The starting design is a 117-residue nanobody that finds no dependable resting place on its target, a GYD domain-containing protein. All structures and binding changes here are computed, with nothing measured in the lab.

Target sequence: MATYGVYGSHTTEACPLNHKENRMAVIESGPLFKQAAESAGVKVLAQYHSGLEHTFLWVLDAKDAQTIETLMIQTGVTKFNALRIVPVFTFEHVIEICKKMEEQS

Starting nanobody: EVQLVESGGGLVQPGGSLTLSCAASGFSISKYPLAWYRQAPGKKRELVAFITTQLSQFYMDSVKGRFTISRDNAKNSVYLQMNSLRAEDTAVYYCAAMDALKGEMSWGQGTLVTVSS

The predicted pose of the binder on its target:
């Protein structure tokens, strides 16, 4: 299990705020996403969206990035969003790594 | 009157196949995502598969490649084709329709699938 930042974006034209079909897709698949994620062994830690930037950031725990990609395709997120899936760590974890490096020097 | 009625459950040997059907009445399924859930004895009800109004499909990992969900809007029905059945697939299977705007689920009564030699 590792933590991933999932960075999504869509065009202004495709935005659910401006596009009825994509708005309905969000309404339909949003409530199902948590159940689909649980079935795939994916834990949702946070989900934040920016309407002005037309982006989102989801923070997920998963086995690997491929598991996340499959889930996003199956739930329809990728129909109008481009995604980047990036391994991330807490800042506390970064501090611990830095401390261990100093201990070894 | 809104109803979902499952059929096609039964006893089958490991490696066998079953097709579950779910007929809807009192509403049109064309506007709703549809799902199959299952509940094994002593376990929580779990999502098996769903199909959106745009025909996107999801499957739980343990059934991928073995199960296929489909919808036939003209017949007002949803199906679950189950192949290569295993003992762990033994459960009561429930058909569900989601009213996404209200956040409400309509459930069938369930159909029992028993996989045993």
């Amino acid at each position: 299990m590792a933590t991933y930042g999932v960075y999504g974006s869509h065009t202004t034209e495709a935005c659910p705020l401006n596009h009825k079909e994509n708005r309905m897709a969000v309404i339909e698949s949003g409530p199902l996403f948590k159940q689909a994620a649980e079935s795939a062994g994916v834990k949702v830690l946070a989900q934040y969206h920016s309407g002005l930037e037309h982006t989102f950031l989801w923070v997920l725990d998963a086995k690997d990035a491929q598991t996340i990609e499959t889930l996003m395709i199956q739930t329809g997120v990728t129909k109008f969003n481009a995604l980047r899936i990036v391994p991330v760590f807490t800042f506390e974890h970064v501090i611990e790594i830095c401390k261990k490096m100093e201990e070894q020097s | 009157e809104v109803q979902l009625v499952e059929s096609g459950g039964g006893l089958v040997q490991p490696g066998g196949s079953l097709t579950l059907s779910c007929a809807a009445s009192g509403f049109s399924i064309s506007k709703y995502p549809l799902a199959w859930y299952r509940q094994a004895p002593g376990k929580k009800r779990e999502l098996v598969a769903f199909i959106t109004t745009q025909l996107s499909q999801f499957y739980m990992d343990s059934v991928k490649g073995r199960f296929t969900i489909s919808r036939d809007n003209a017949k007002n029905s949803v199906y679950l084709q189950m192949n290569s059945l295993r003992a762990e697939d033994t459960a009561v299977y429930y058909c569900a329709a989601m009213d996404a705007l209200k956040g409400e689920m309509s459930w069938g009564q369930g159909t029992l699938v028993t996989v045993s030699s």

Residues are numbered sequentially along each chain, not by an antibody scheme. Every mutation is in the binder, and each mutant is built from and compared with the incumbent, the best design so far.

If F50M is the only difference from the starting design, does binding stay the same?

Prediction: No, it decreases. A flexible methionine replaces an aromatic ring in CDR2, the second binding loop. Neither version docks convincingly, so contacts cannot explain the loss.

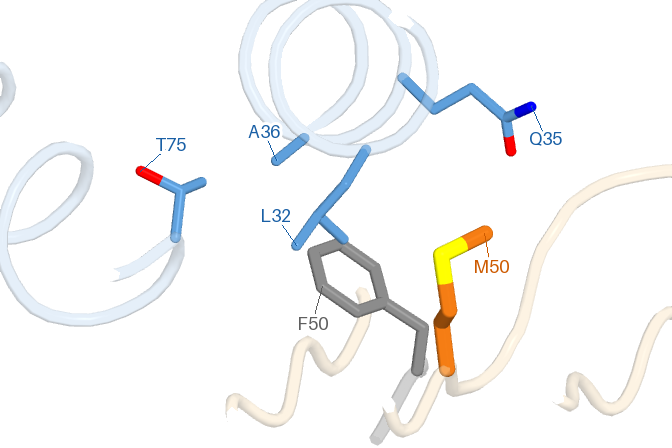
F50M near target L32, Q35, A36 and T75, with the old side chain gray, the new one orange and target residues blue. Here and below, any dashes link polar atoms that lie close in one sampled model; some don't hold up in repeat predictions, and the text doesn't count them.

Judge the Q54R, S56R, F58D mutant: does binding drop?

Prediction: Yes, it drops. CDR2 takes on three charges and gives up an aromatic ring. Its placement remains uncertain, and no single mutation can be blamed.

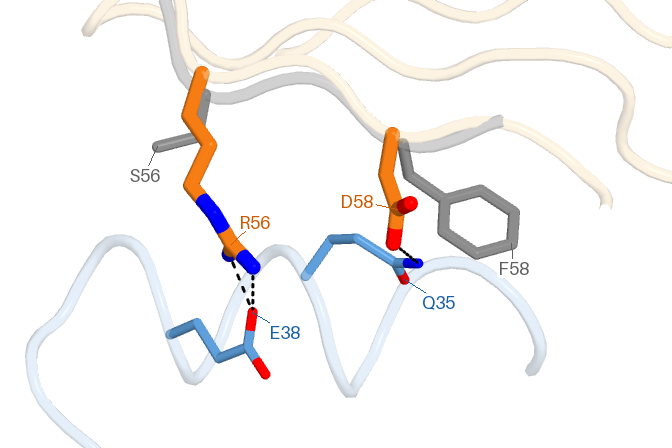
F58D and S56R near target Q35 and E38, with the old binder overlaid on the new pose.

Is the P33H, T53N, A100L mutant going to bind worse?

Prediction: Yes, worse. All three loops change, with bulkier side chains entering CDR1 and CDR3, but there is no trustworthy interface to interpret.

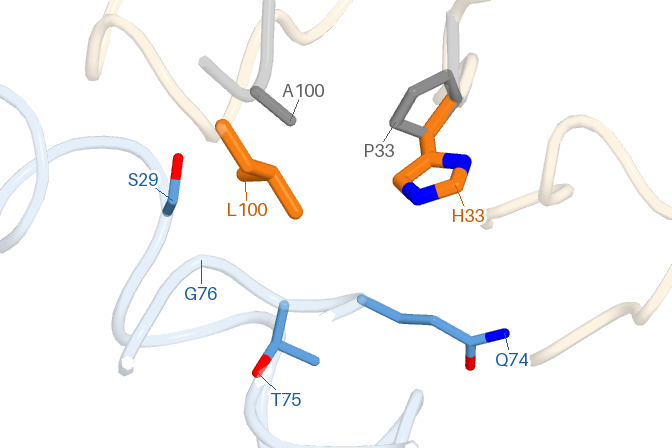
A100L and P33H near target S29, Q74, T75 and G76, with the old binder overlaid on the new pose.

Briefly: what do F58L and M98G do to binding?

Prediction: They impair it. Both remove hydrophobic bulk, from CDR2 and CDR3 respectively. That may cost useful surface, although the pose is too uncertain to tell.

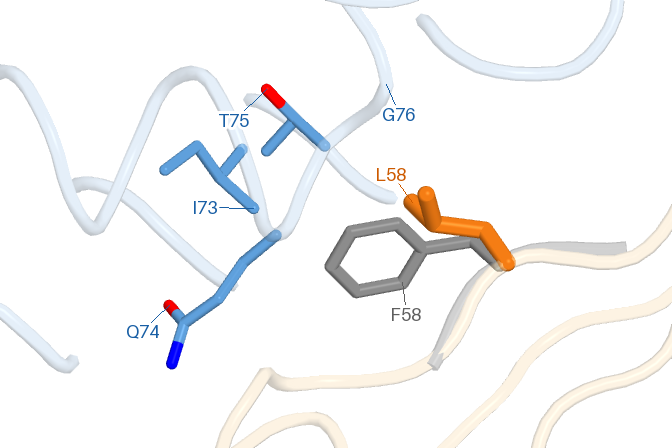
F58L near target I73, Q74, T75 and G76, with the old binder overlaid on the new pose.

Quick question: does S56I make the nanobody bind better?

Prediction: Yes, binding goes up. With serine here, the binder has no settled position; with isoleucine, CDR2 rests against target T75 and G76. The branched, nonpolar side chain probably suits the threonine methyl group and the accessible glycine backbone at this helix end. S56I is carried forward.

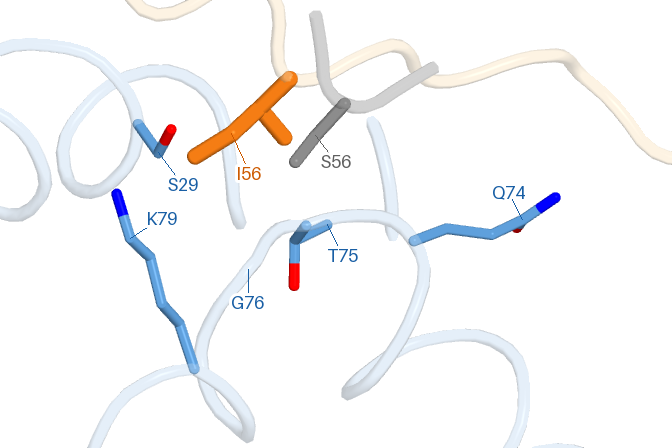
S56I beside target Q74, T75, G76 and K79.

If P33Y and I56S are the only differences from the incumbent, does binding stay the same?

Prediction: No, it decreases sharply. In the incumbent, P33 meets target E28 and I56 covers target T75 and G76, whereas the mutant has no reliable pose. Undoing the helpful isoleucine probably contributes, which leaves the tyrosine's share unknown.

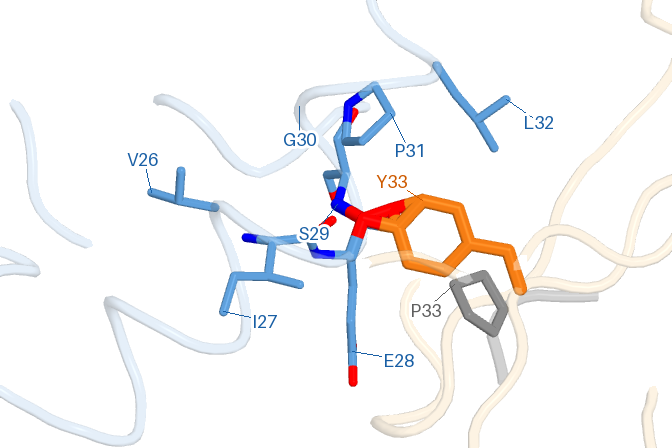
P33Y beside the target stretch from V26 to L32.

Judge the P33V, M98F mutant: does binding drop?

Prediction: No, it climbs substantially. V33 keeps proline's contact with target E28, while F98 reaches target P31 as well as the L32 that methionine touches. Elsewhere, binder F58 gains target L71, and binder M60 and D61 engage target S39, the latter through a hydrogen bond between backbones. The nanobody seems to seat more fully, though neither mutation can take sole credit. Both join the incumbent.

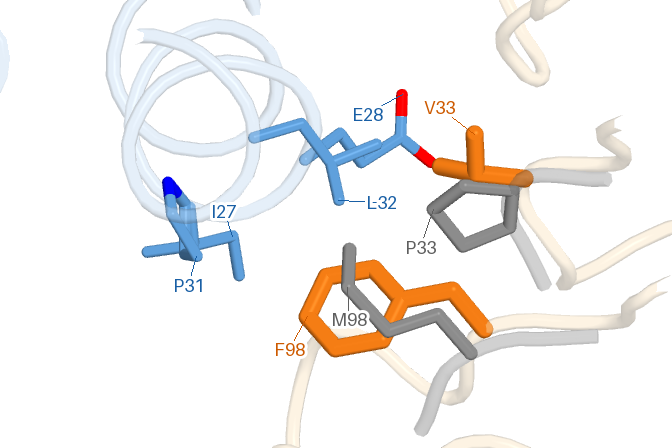
M98F and P33V with target I27, E28, P31 and L32.

Is the T53N, A100R mutant going to bind worse?

Prediction: Yes, far worse. N53 retains threonine's hydrogen bonding to target E28 and adds a backbone bond. R100 keeps alanine's contacts with target I27 and E28, reaches target M24 and forms a salt bridge to E28. Yet binder D61 leaves target A40, and binder L101 leaves target I27. The local gains may come at the expense of the wider fit.

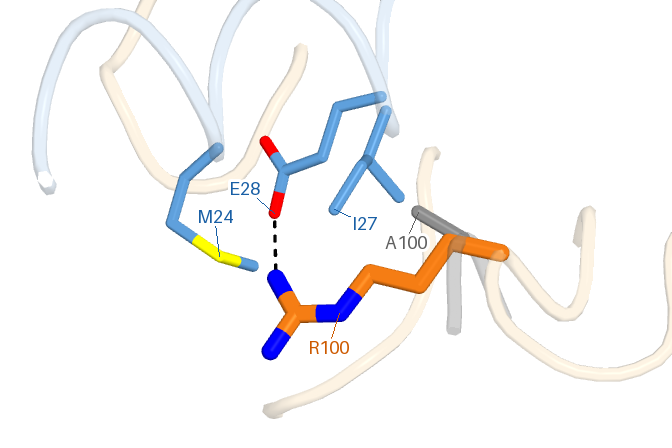
A100R with target M24, I27 and E28.

Briefly: what does V33A do to binding?

Prediction: It impairs it. Valine presses against target E28, while alanine only grazes E28 and L32. Binder Q54 gains contact with target E21, but in the framework K44 loses its salt bridge to target E38, and L47 lets go of target A36 and S39. Alanine is probably too small to keep the binder seated as before.

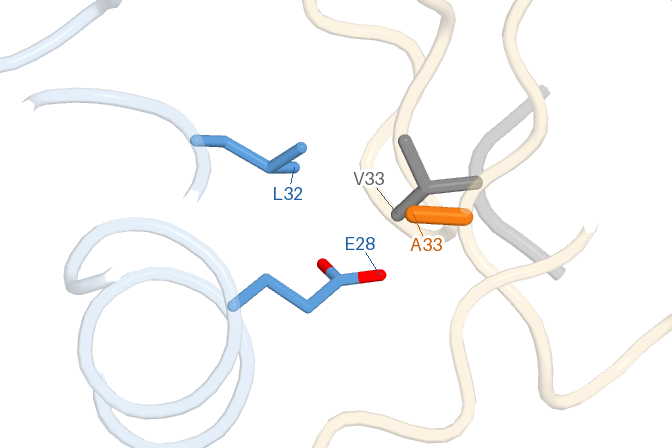
V33A with target E28 and L32.

Quick question: do K31R and F98L make the nanobody bind better?

Prediction: No, it binds worse. Neither lysine nor arginine at position 31 touches the target consistently. L98 holds target L32 but lacks phenylalanine's reach to target P31. That is the visible difference, though this pairing cannot establish it as the cause.

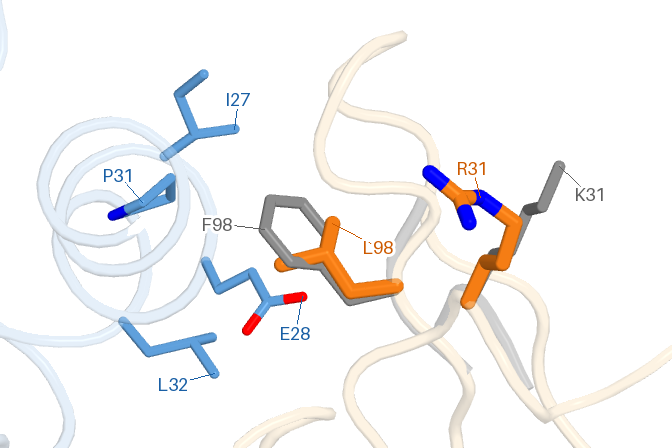
F98L and K31R, shown with target I27, E28, P31 and L32.

If Q54K, I56L and Y59E are the only differences from the incumbent, does binding stay the same?

Prediction: Yes, about the same. K54 loses glutamine's hydrogen bond to the backbone of target E21. L56 still covers target T75 and G76, trading target K79 for Q74, and E59 forms a backbone hydrogen bond to that Q74, which tyrosine only brushes. Gains and losses may cancel, and the incumbent stays.

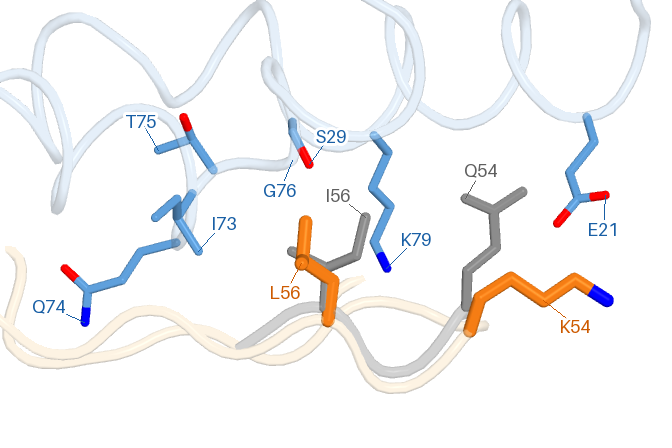
I56L and Q54K with target E21, Q74, T75, G76 and K79.

Judge the Q54H mutant: does binding drop?

Prediction: Yes, it drops. Histidine leans on target E21 without making glutamine's hydrogen bond to its backbone. A flexible amide probably reaches that backbone more easily than a rigid ring.

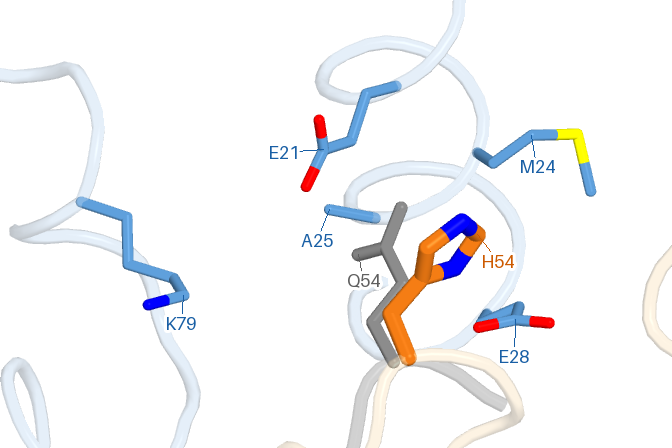
Q54H with target E21, M24, A25 and E28.

Is the V33W mutant going to bind worse?

Prediction: Yes, much worse. Valine fits against target E28, but with tryptophan the binder can no longer be placed with confidence. Since alanine also loses, this CDR1 site appears to suit a side chain of moderate size.

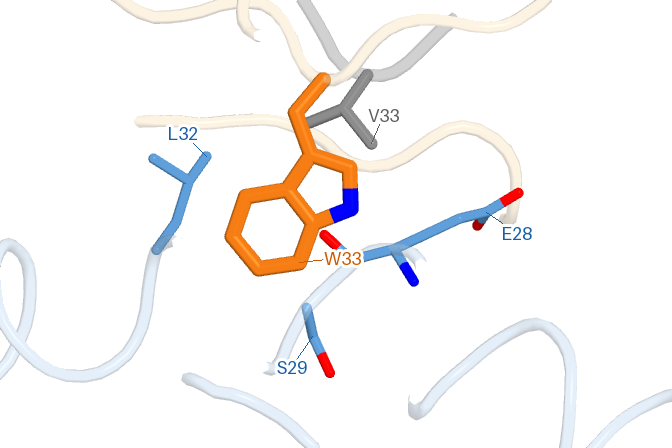
V33W with target E28, S29 and L32.

Briefly: what does A100E do to binding?

Prediction: It impairs it severely. Alanine nestles against target I27 and E28. Glutamate keeps the I27 contact but puts a negative charge beside the acidic E28. Repulsion and added bulk plausibly shift the binder, whose I56 loses target T75 and G76 while its L101 loses target I27.

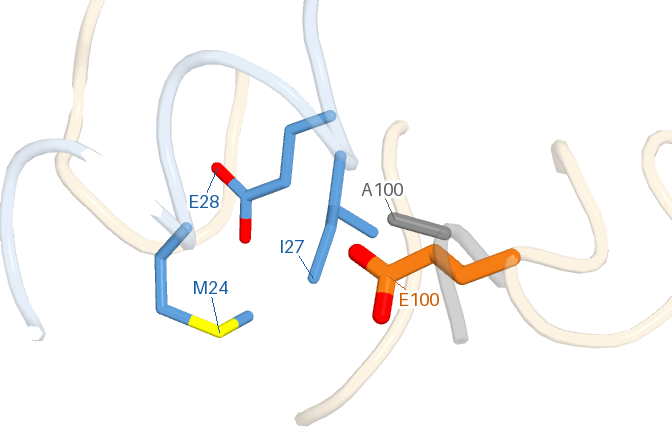
A100E with target M24, I27 and E28.

Quick question: do Q57S and F98Y make the nanobody bind better?

Prediction: No, it binds worse. Position 57 skims target Q74 either way, and tyrosine covers target P31 and L32 as phenylalanine does. A hydroxyl may be unwelcome on that nonpolar patch, but the contacts themselves do not explain the decline.

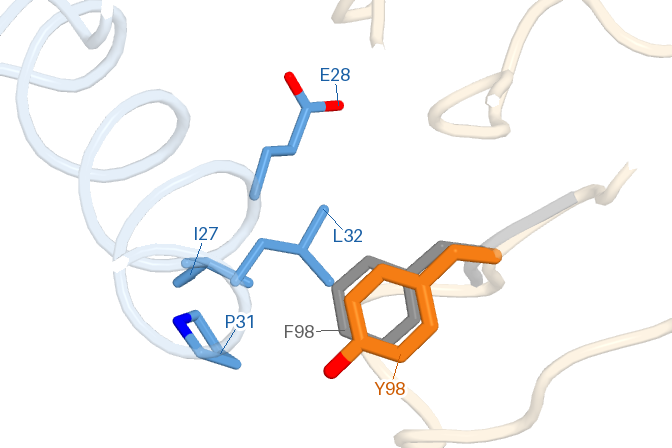
F98Y with target I27, E28, P31 and L32.

If Y32R, Q57I and F98L are the only differences from the incumbent, does binding stay the same?

Prediction: No, it increases. The contacts offer little explanation: binder position 32 has no lasting partner before or after, and I57, like glutamine, only brushes target Q74. L98 keeps target L32 but gives up P31, and binder D61 loses target A40. Because F98L loses when paired with K31R, the accompanying mutations seem to matter. All three enter the incumbent.

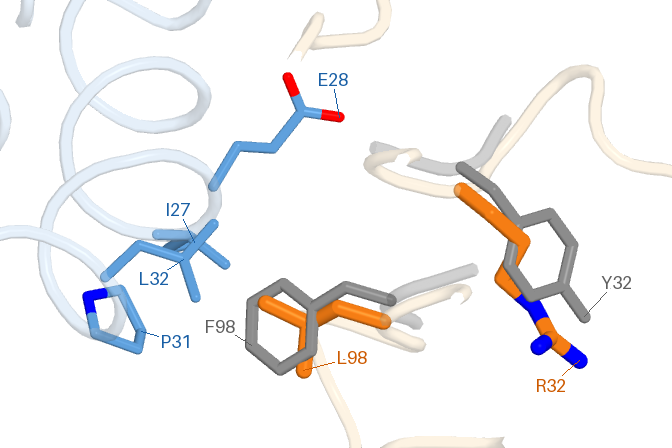
F98L and Y32R, shown with target I27, E28, P31 and L32.

Judge the T53Y, I56F, I57V mutant: does binding drop?

Prediction: Yes, it drops steeply. Y53 keeps the backbone hydrogen bond to target E28 but loses the one from threonine's side chain. F56 holds target G76 and exchanges T75 for K79, while position 57 still hardly meets target Q74. Binder Y59 and K64 both lose their hold on Q74, and A100 parts from target E28. Two new rings may be more than CDR2 can accommodate.

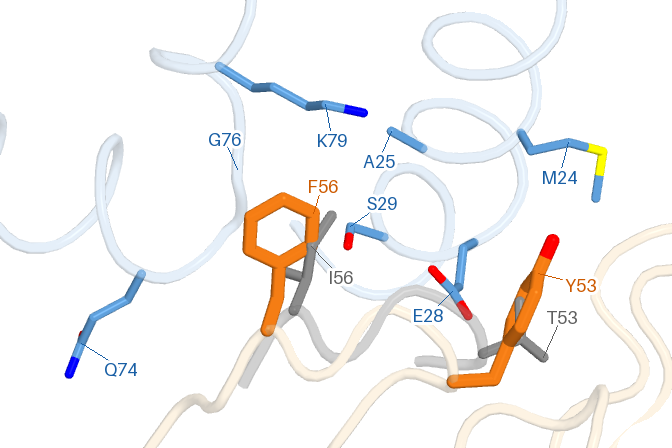
I56F and T53Y with target E28, Q74, G76 and K79.

Is the L101P mutant going to bind worse?

Prediction: No, about equally. Proline takes over leucine's nonpolar contact with target I27, which may be enough here. Binder K64 and L98 slip from target Q74 and L32 respectively, at no clear cost. The incumbent keeps L101.

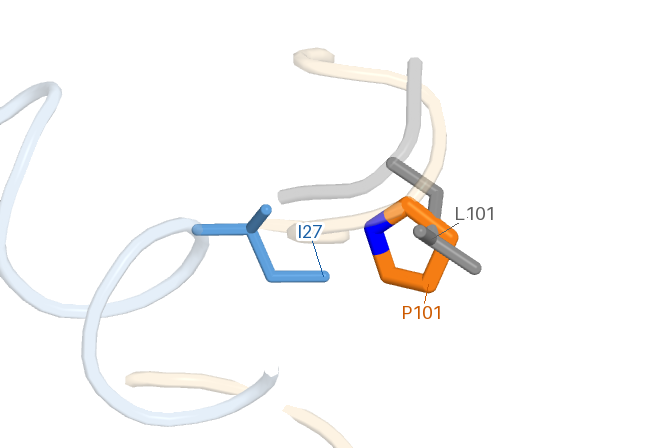
L101P with target I27.

Briefly: what do Q54S, I56P and L98D do to binding?

Prediction: They impair it greatly. The short S54 loses glutamine's hydrogen bonds to the backbone of target E21 and A25. P56 abandons target T75 and G76, merely grazing I73 and Q74, and the charged D98 leaves target L32. Binder T53 also loses its backbone bond to target E28, while Y59 and K64 release target Q74. The damage is probably shared among the mutations.

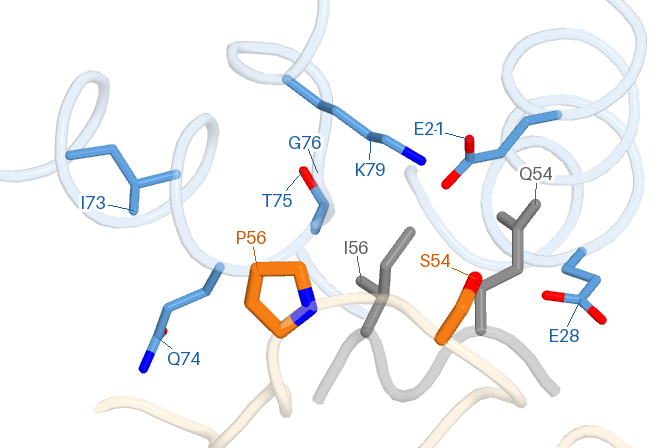
I56P and Q54S with target E21, I73, Q74, T75 and G76.

Which design comes out best overall?

Prediction: The one carrying Y32R, P33V, S56I, Q57I and M98L. It has a confidently modelled interface and is expected to bind far better than the start.

Final nanobody: EVQLVESGGGLVQPGGSLTLSCAASGFSISKRVLAWYRQAPGKKRELVAFITTQLIIFYMDSVKGRFTISRDNAKNSVYLQMNSLRAEDTAVYYCAALDALKGEMSWGQGTLVTVSS

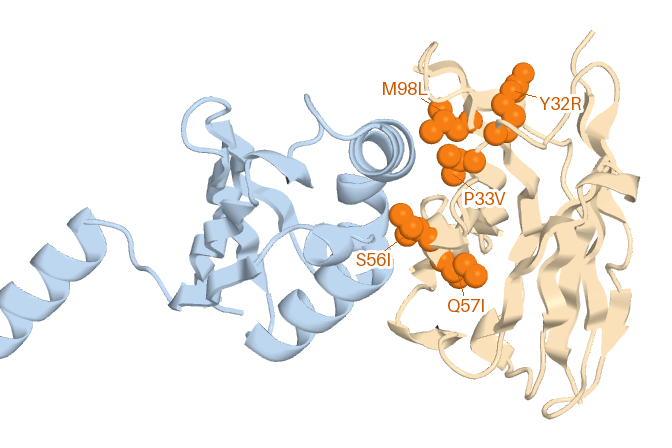
The whole final complex, with the target pale blue, the binder pale orange and side chains that differ from the start as orange spheres.

What does this target want from a binder?

The predictions favor a close fit to a mostly helical surface. Binder V33, T52, T53 and A100 surround target E28, with threonine 53 supplying hydrogen bonds, a moderately sized valine preferred at 33 and a small, neutral alanine at 100. They also favor glutamine at 54 to bond with the target backbone, and an aliphatic side chain at 56, isoleucine or perhaps leucine, over target T75 and G76. In CDR3, leucine or phenylalanine at 98 suits target L32, depending on context, and leucine or proline at 101 suits target I27.

Aromatic and framework residues complete the modelled interface, though most are not tested individually. Binder F50 meets target L32, and F58 spans target A36, S39, L71 and Q74. Binder Y37, L47 and M60 line target Q35, A36 and S39, while Y59 and K64 hold target Q74.

The predictions disfavor very small or very large residues at 33, histidine at 54, serine at 56 and an acid at 100. Combinations that crowd CDR2 with rings or put a charge at 98 also fare poorly, and even a mutant with a new salt bridge can lose when contacts elsewhere give way.